Mutating a minibinder against an archaeal FeoA-like protein

The target was the ferrous iron transporter FeoA-like domain-containing protein from a Thermoprotei archaeon.

Target sequence: MPSLSVNNKVFRITEVRGGLSLLQKLIPFGIYPGAKIKVLSIGRKGVLIEVNNSIVFLDNKIFSKIYYRG

Starting binder: SLREYLRQFLLQALRALNEGDVVWIVRPTKRGGARRAALAIHDALDEADTEEEVDEAAERAERAFREAGIEESEFDLEVRAQ

The two are predicted to dock like this:
């Protein structure tokens, strides 16, 4: 089944849970509180987002720790 | 070849998902193909639940790349385990 695409809405990350260890791993991808993201595709195994002029896949466990609002 | 490149990447990504948390990235180099490449790879990965299914998934991703005119030089792929 093809993934549904979520279009042009820009969200801002409000919190990254999972401790400092996870945040330190995500910062190089541009993922941190205050960062702007677009959700490009939501699939069964994870989510594809656009962030910091790059496109990043985050599996479901990692994405579940990222809080954001429009 | 493009097919084998995609096949090896999909195998790597699938194994990483089965072993733990995974992040992979598509970085654009010079052209706008990175988003379409990433979507095609995501769709292929979503449809491959076993290593046996990866060959067919790679074929689908390759076809999407060729239809969109996407070349390997337009982006970089990287798998990182958490």
């Amino acid at each position: 089944m093809p993934s549904l695409s979520v279009n042009n809405k820009v969200f801002r990350i409000t919190e990254v849970r999972g401790g400092l260890s996870l945040l330190q791993k995500l910062i190089p991808f541009g993922i941190y509180p205050g960062a702007k993201i677009k959700v490009l595709s939501i699939g069964r195994k994870g989510v594809l987002i656009e962030v910091n002029n790059s496109i990043v896949f985050l599996d479901n466990k990692i994405f579940s720790k990222i809080y954001y609002r429009g | 070849s493009l097919r084998e490149y995609l096949r090896q990447f999909l195998l790597q990504a699938l194994r990483a998902l089965n072993e733990g948390d995974v992040v992979w990235i598509v970085r654009p180099t010079k052209r706008g193909g990175a988003r379409r490449a990433a979507l095609a790879i995501h769709d292929a990965l979503d449809e491959a639940d076993t290593e046996e299914e990866v060959d067919e998934a790679a074929e689908r991703a390759e076809r999407a790349f060729r239809e969109a005119g996407i070349e390997e030089s337009e982006f970089d792929l990287e798998v990182r385990a958490q």

No binder here was made or tested, and all structures and binding effects are computed predictions.

1. By the model's reckoning, L17M/D21W bound about as well as the starting design, which remained the current lead. In the binder's first helix, M17 kept leucine's contact with target K45 and added target F57. In the following loop, W21 reached target L22, giving up both a salt bridge to target K61 and an unfavorable approach to target D59. Gains and losses may have cancelled.

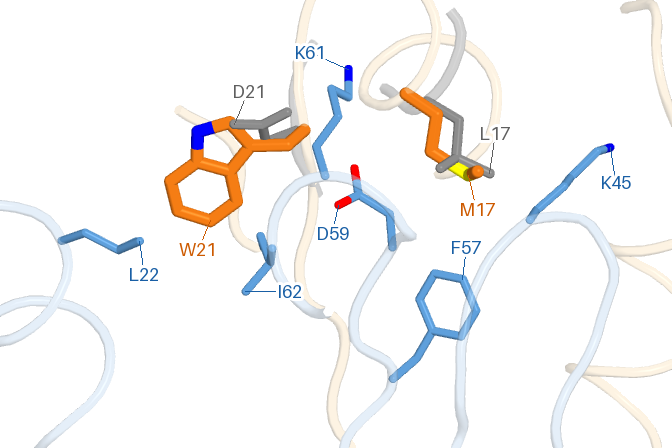
L17M/D21W near target K45, F57, D59 and K61, with old side chains gray, new ones orange and target residues blue. Throughout, dashed lines are the polar contacts of just the one model drawn; only those that persist from model to model count as bonds in the text.

2. Q8E/A38G/H42F was predicted to bind more strongly and became the current lead. In the second helix, F42 lost histidine's hydrogen bonds but lay against target S41, I42, G43, G46, V47, L48 and F57, a largely nonpolar patch that should suit phenylalanine. G38 withdrew from target L48 and I55, and position 8 had no lasting contact either way. No mutation was tested alone.

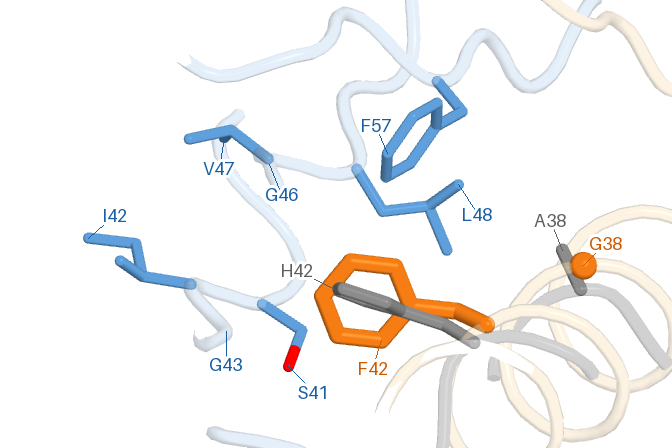
H42F and A38G beside target S41, I42, L48 and F57.

3. With L17M/L39V in place, modelled binding was worse. M17 again added target F57, while the shorter V39 in the second helix only grazed target L48, which leucine had rested against. That lost reach was the likelier cause.

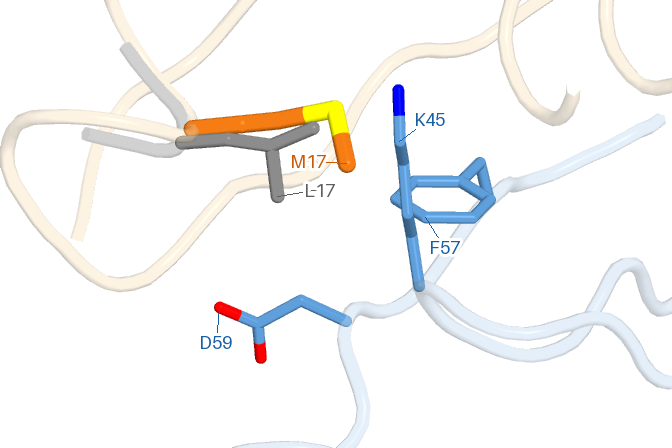
L17M with target K45, F57 and D59.

4. The model rated D49Y/R80L a weaker binder than the current lead. Loop residue 49 traded salt bridges with target R44 and K45 for a hydrogen bond to the former and contact with the latter. In the second strand, L80 met target F29 as arginine had, but binder V23 slipped off that ring. Either mutation could have been responsible.

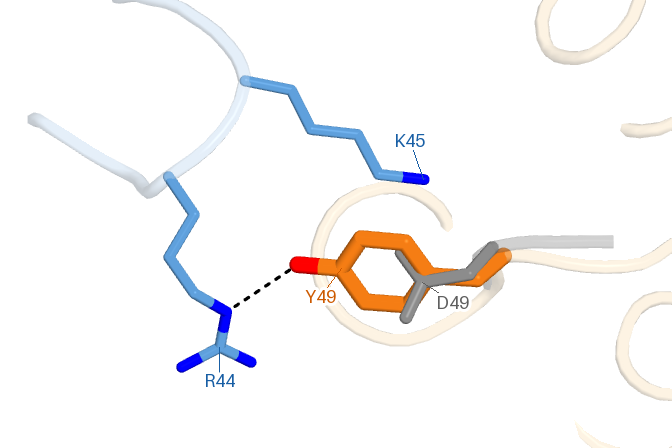
D49Y with target R44 and K45.

5. V22G/W24R/R27E was expected to bind far less strongly. In the first strand, V22 and W24 had made backbone hydrogen bonds to target D59 and F57, with the tryptophan also covering target L48 and F57. These were lost, and E27 made no steady contact. Binder V23 and I25 now paired with target F57 and I55, suggesting that the strand had shifted register.

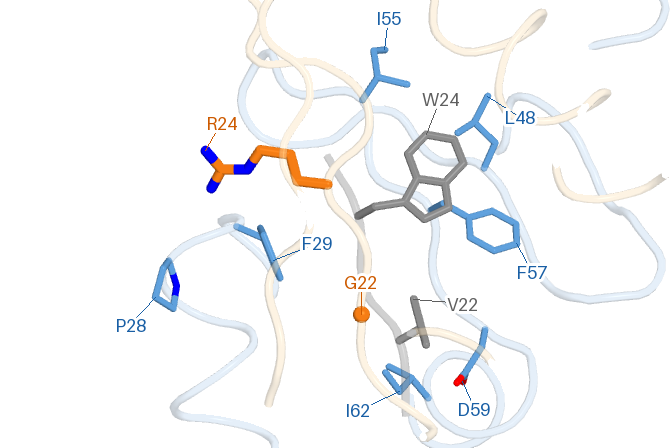
W24R and V22G near target F29, L48, F57 and D59.

6. With F42Y/D49Q/Q82G, the computed binding was worse. Y42 hydrogen-bonded to the backbone of target G43 and G46 but lost contact with target I42 and V47, perhaps displaced by its hydroxyl. Neutral Q49 gave up the salt bridges, and the terminal residue 82 stayed peripheral.

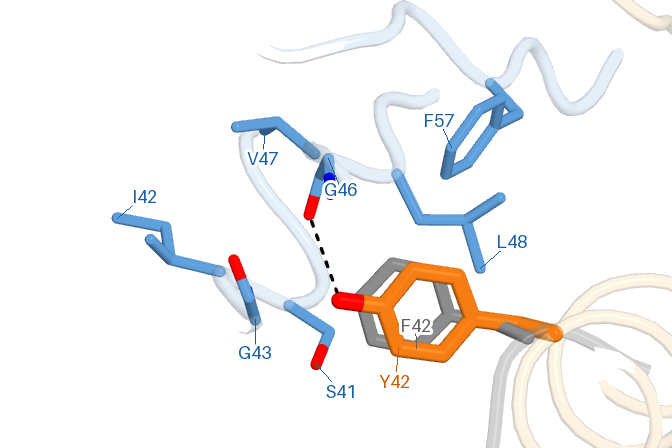
F42Y beside target G43, G46, V47 and F57.

7. By the model's estimate, D49Y alone matched the current lead, so it was not kept. Tyrosine leaned on target K45, and binder D46 formed a salt bridge to target R44, possibly compensating for those lost. This pointed to R80L, alone or in combination, as the problem in trial 4.

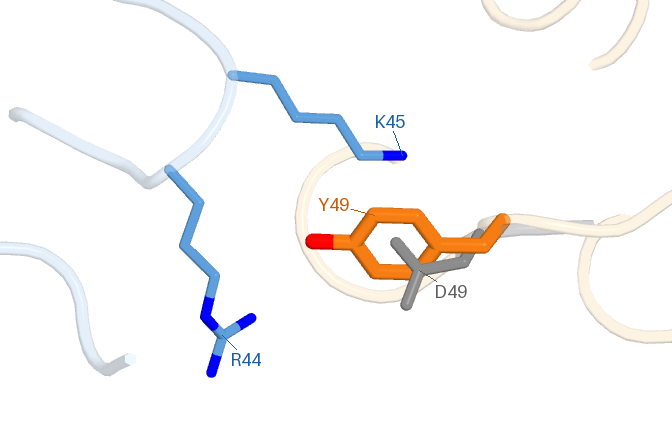
D49Y next to target R44 and K45.

8. L17F was predicted to bind just as strongly, and the current lead stood. The ring kept the contact with target K45 and added target D59. These charged neighbors probably offered little reward for extra hydrophobic bulk.

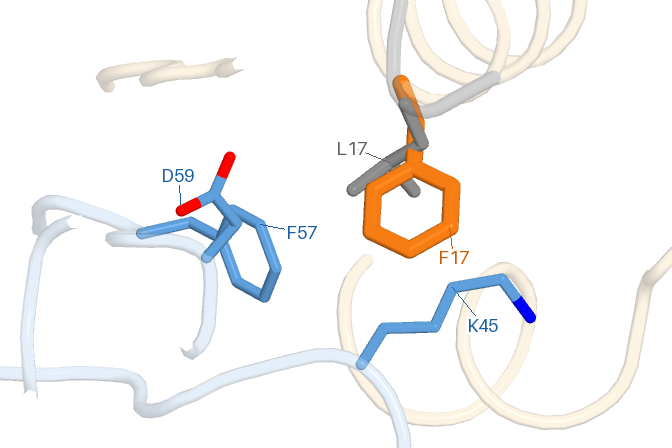
L17F with target K45, F57 and D59.

9. With D21S/A48L, modelled binding improved, and this became the current lead. Serine gave up the salt bridge to target K61 but removed the negative charge near target D59, while binder G20 gained a backbone hydrogen bond to target K61. Binder L48, in a loop, simply kept alanine's backbone bond to target K45. Charge relief may have helped, although trial 1 also removed that charge without a net gain.

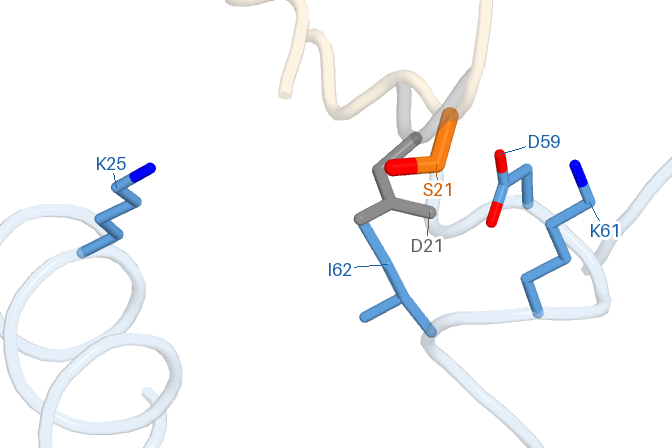
D21S near target D59, K61 and I62.

10. The model judged V26N/R36M/E47D weaker than the current lead. N26 lost valine's backbone pairing with target I55, while positions 36 and 47 had little or no contact before or after. Asparagine favors strands less than valine does, so fraying was a reasonable explanation.

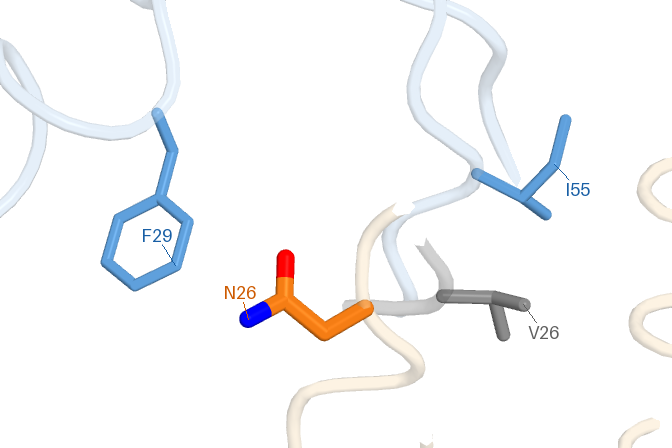
V26N with target F29 and I55.

11. L45F was predicted to bind more strongly and was carried forward. Leucine, in the second helix, had touched target F57 and made a backbone hydrogen bond to target K45. Phenylalanine kept both and also lay against that lysine. The gain belonged to this single mutation, presumably because the broader ring covered both neighbors.

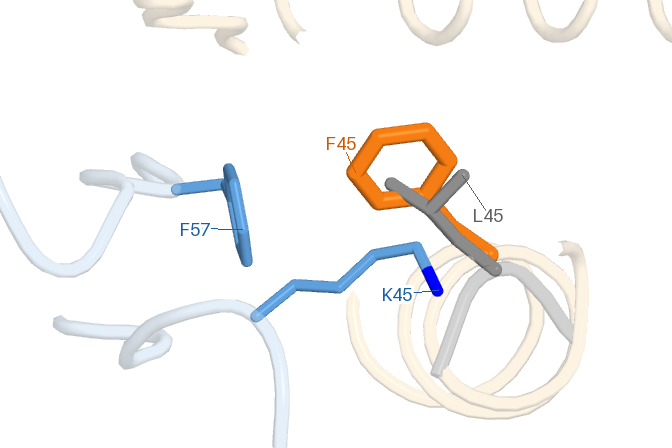
L45F with target K45 and F57.

12. With L17A/L39V/F42I, computed binding was far worse. A17 lost target K45 and D59, V39 touched target L4 instead of L48, and I42 no longer reached target I42, G43 or V47. All three side chains had shrunk, which likely left the interface underfilled.

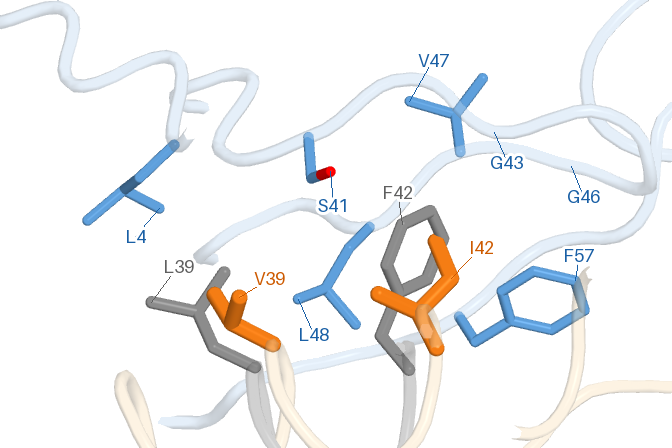
F42I and L39V near target L4, V47, L48 and F57.

13. By the model's reckoning, G20P/V23T/F42H was much weaker. P20, with no amide hydrogen to donate, lost the backbone bond to target K61. The more polar T23 left the hydrophobic group of target F29, L58 and I62. H42 hydrogen-bonded to target S41 but covered less than phenylalanine had. Each may have contributed.

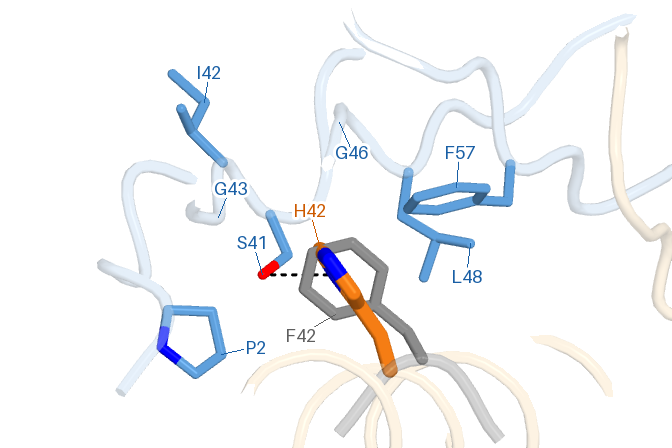
F42H beside target S41, I42, L48 and F57.

14. V23I/I25F/R35H was expected to bind less strongly. On the first strand, I23 lost target F29 and F25 lost target S54, suggesting a poorer fit for larger side chains. In the second helix, H35 replaced a salt bridge to target E50 with a hydrogen bond, though it also eased a like-charge approach to target K38.

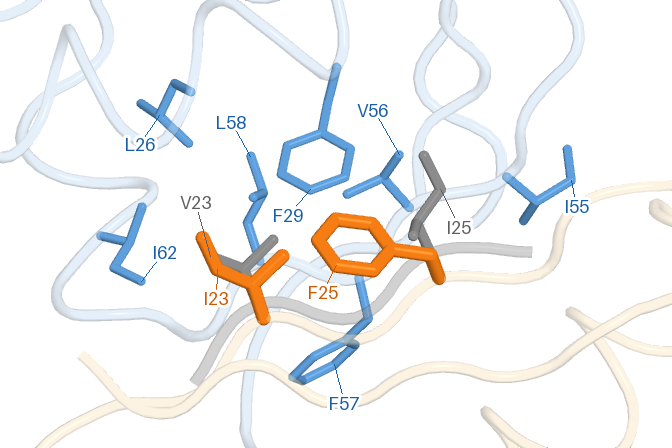
V23I and I25F near target F29, V56, L58 and I62.

15. With S21F/A34I/E47D, predicted binding was worse. F21 touched target I62 as serine had, I34 gained contact with target S54 and I55, and D47 stayed marginal. The contacts did not explain the decline.

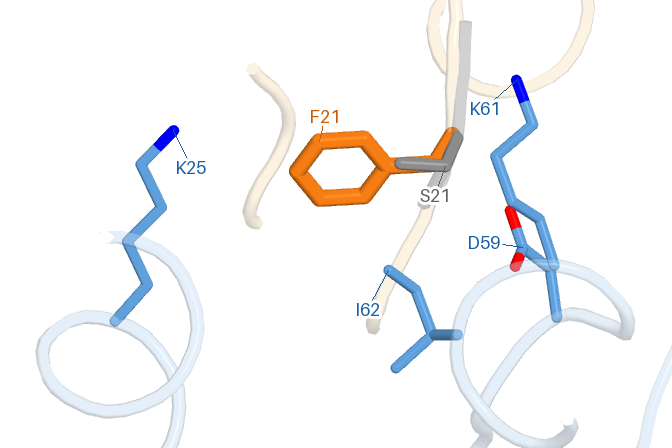
S21F near target D59, K61 and I62.

16. The model rated L17D/G20A/P28V far weaker. D17 formed a salt bridge with target K45 but put a negative charge near target D59, and binder D49 lost its own bridge to that lysine. A20 lost the backbone bond to target K61, and V28, in the first strand, lost proline's contacts with target N53 and S54. The new bridge apparently could not offset all this.

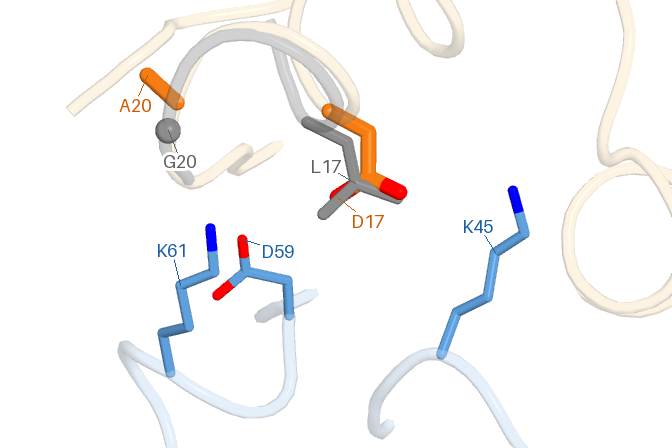
L17D and G20A with target K45, D59 and K61.

17. L17Y/V26F was predicted to bind just as strongly and was not adopted. Y17 touched target K45 and D59, as leucine did. F26 kept the backbone pairing with target I55 and added side-chain contact, while binder P28 lost target N53. Alongside trial 10, this suggested that the pairing mattered more than side-chain size.

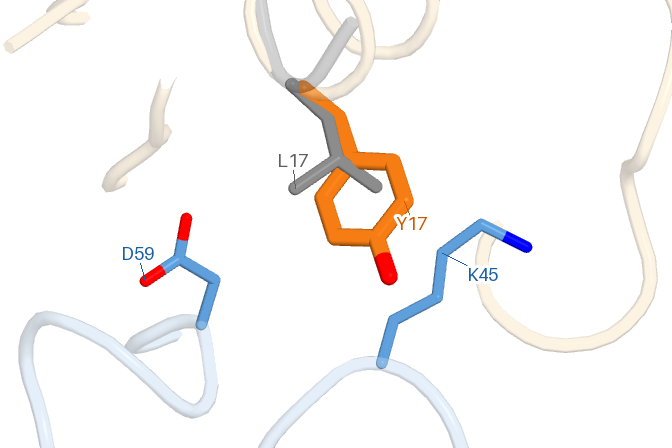
L17Y with target K45 and D59.

18. With G20R/G38P/Q82Y, modelled binding was far worse. P38 gained contact with target I55 and Y82 with target K25, but R20 lost the backbone bond to target K61, like the earlier replacements of this glycine. The loop may have needed glycine's flexibility, and proline probably strained the second helix.

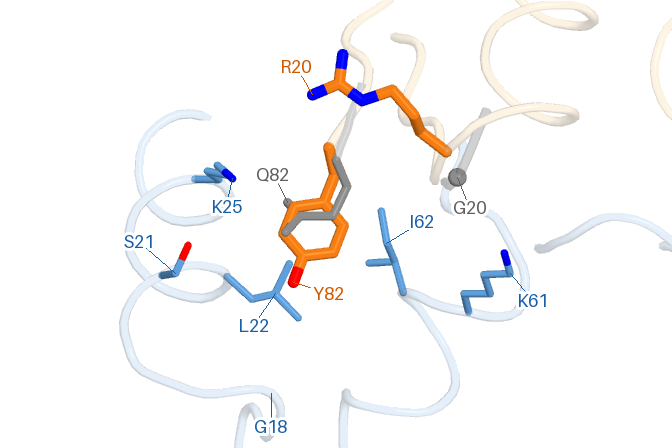
Q82Y and G20R near target L22, K25, K61 and I62.

19. By the model's reckoning, L17H/F45S was far weaker. Binder L17 and F45 had both rested on target K45, with F45 also covering target F57. Making both polar may have undone that packing, but the variant could not be placed reliably on the target, so its contacts were unknown.

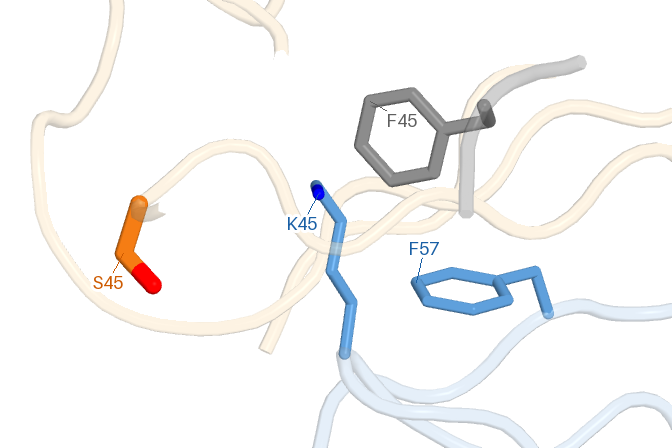
F45S, laid onto the earlier design's pose, with target K45 and F57.

The best design came from trial 11 and carried Q8E/D21S/A38G/H42F/L45F/A48L. It was predicted to bind far better than the start, with a confidently modelled interface.

Final binder: SLREYLREFLLQALRALNEGSVVWIVRPTKRGGARRAGLAIFDAFDELDTEEEVDEAAERAERAFREAGIEESEFDLEVRAQ

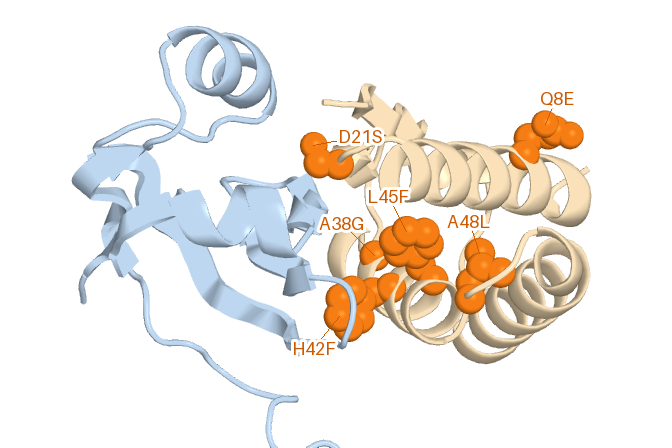
The final complex, with the target pale blue, the binder pale orange and side chains that differ from the start as orange spheres.

For this target, the predictions favored a binder strand paired through V22, W24 and V26 with target D59, F57 and I55. Its side chains were hydrophobic, with W24 over target L48 and F57, and the modestly sized V23 and I25 against target F29. On the second helix, they favored L39 against target L48 and phenylalanines at 42 and 45 around target F57. Of these, only F45 was tested alone.

Around that core, the preferred binder had G20 bonded to target K61, a small neutral residue at 21, and leucine or an aromatic at 17. It kept R35 by target E50, R80 on target F29, and D46 and D49 facing target R44 and K45, although tyrosine could replace D49. The predictions, mostly from combined mutations, argued against breaking the strand pairing, replacing G20, making the core side chains smaller or more polar, and placing a negative charge beside target D59.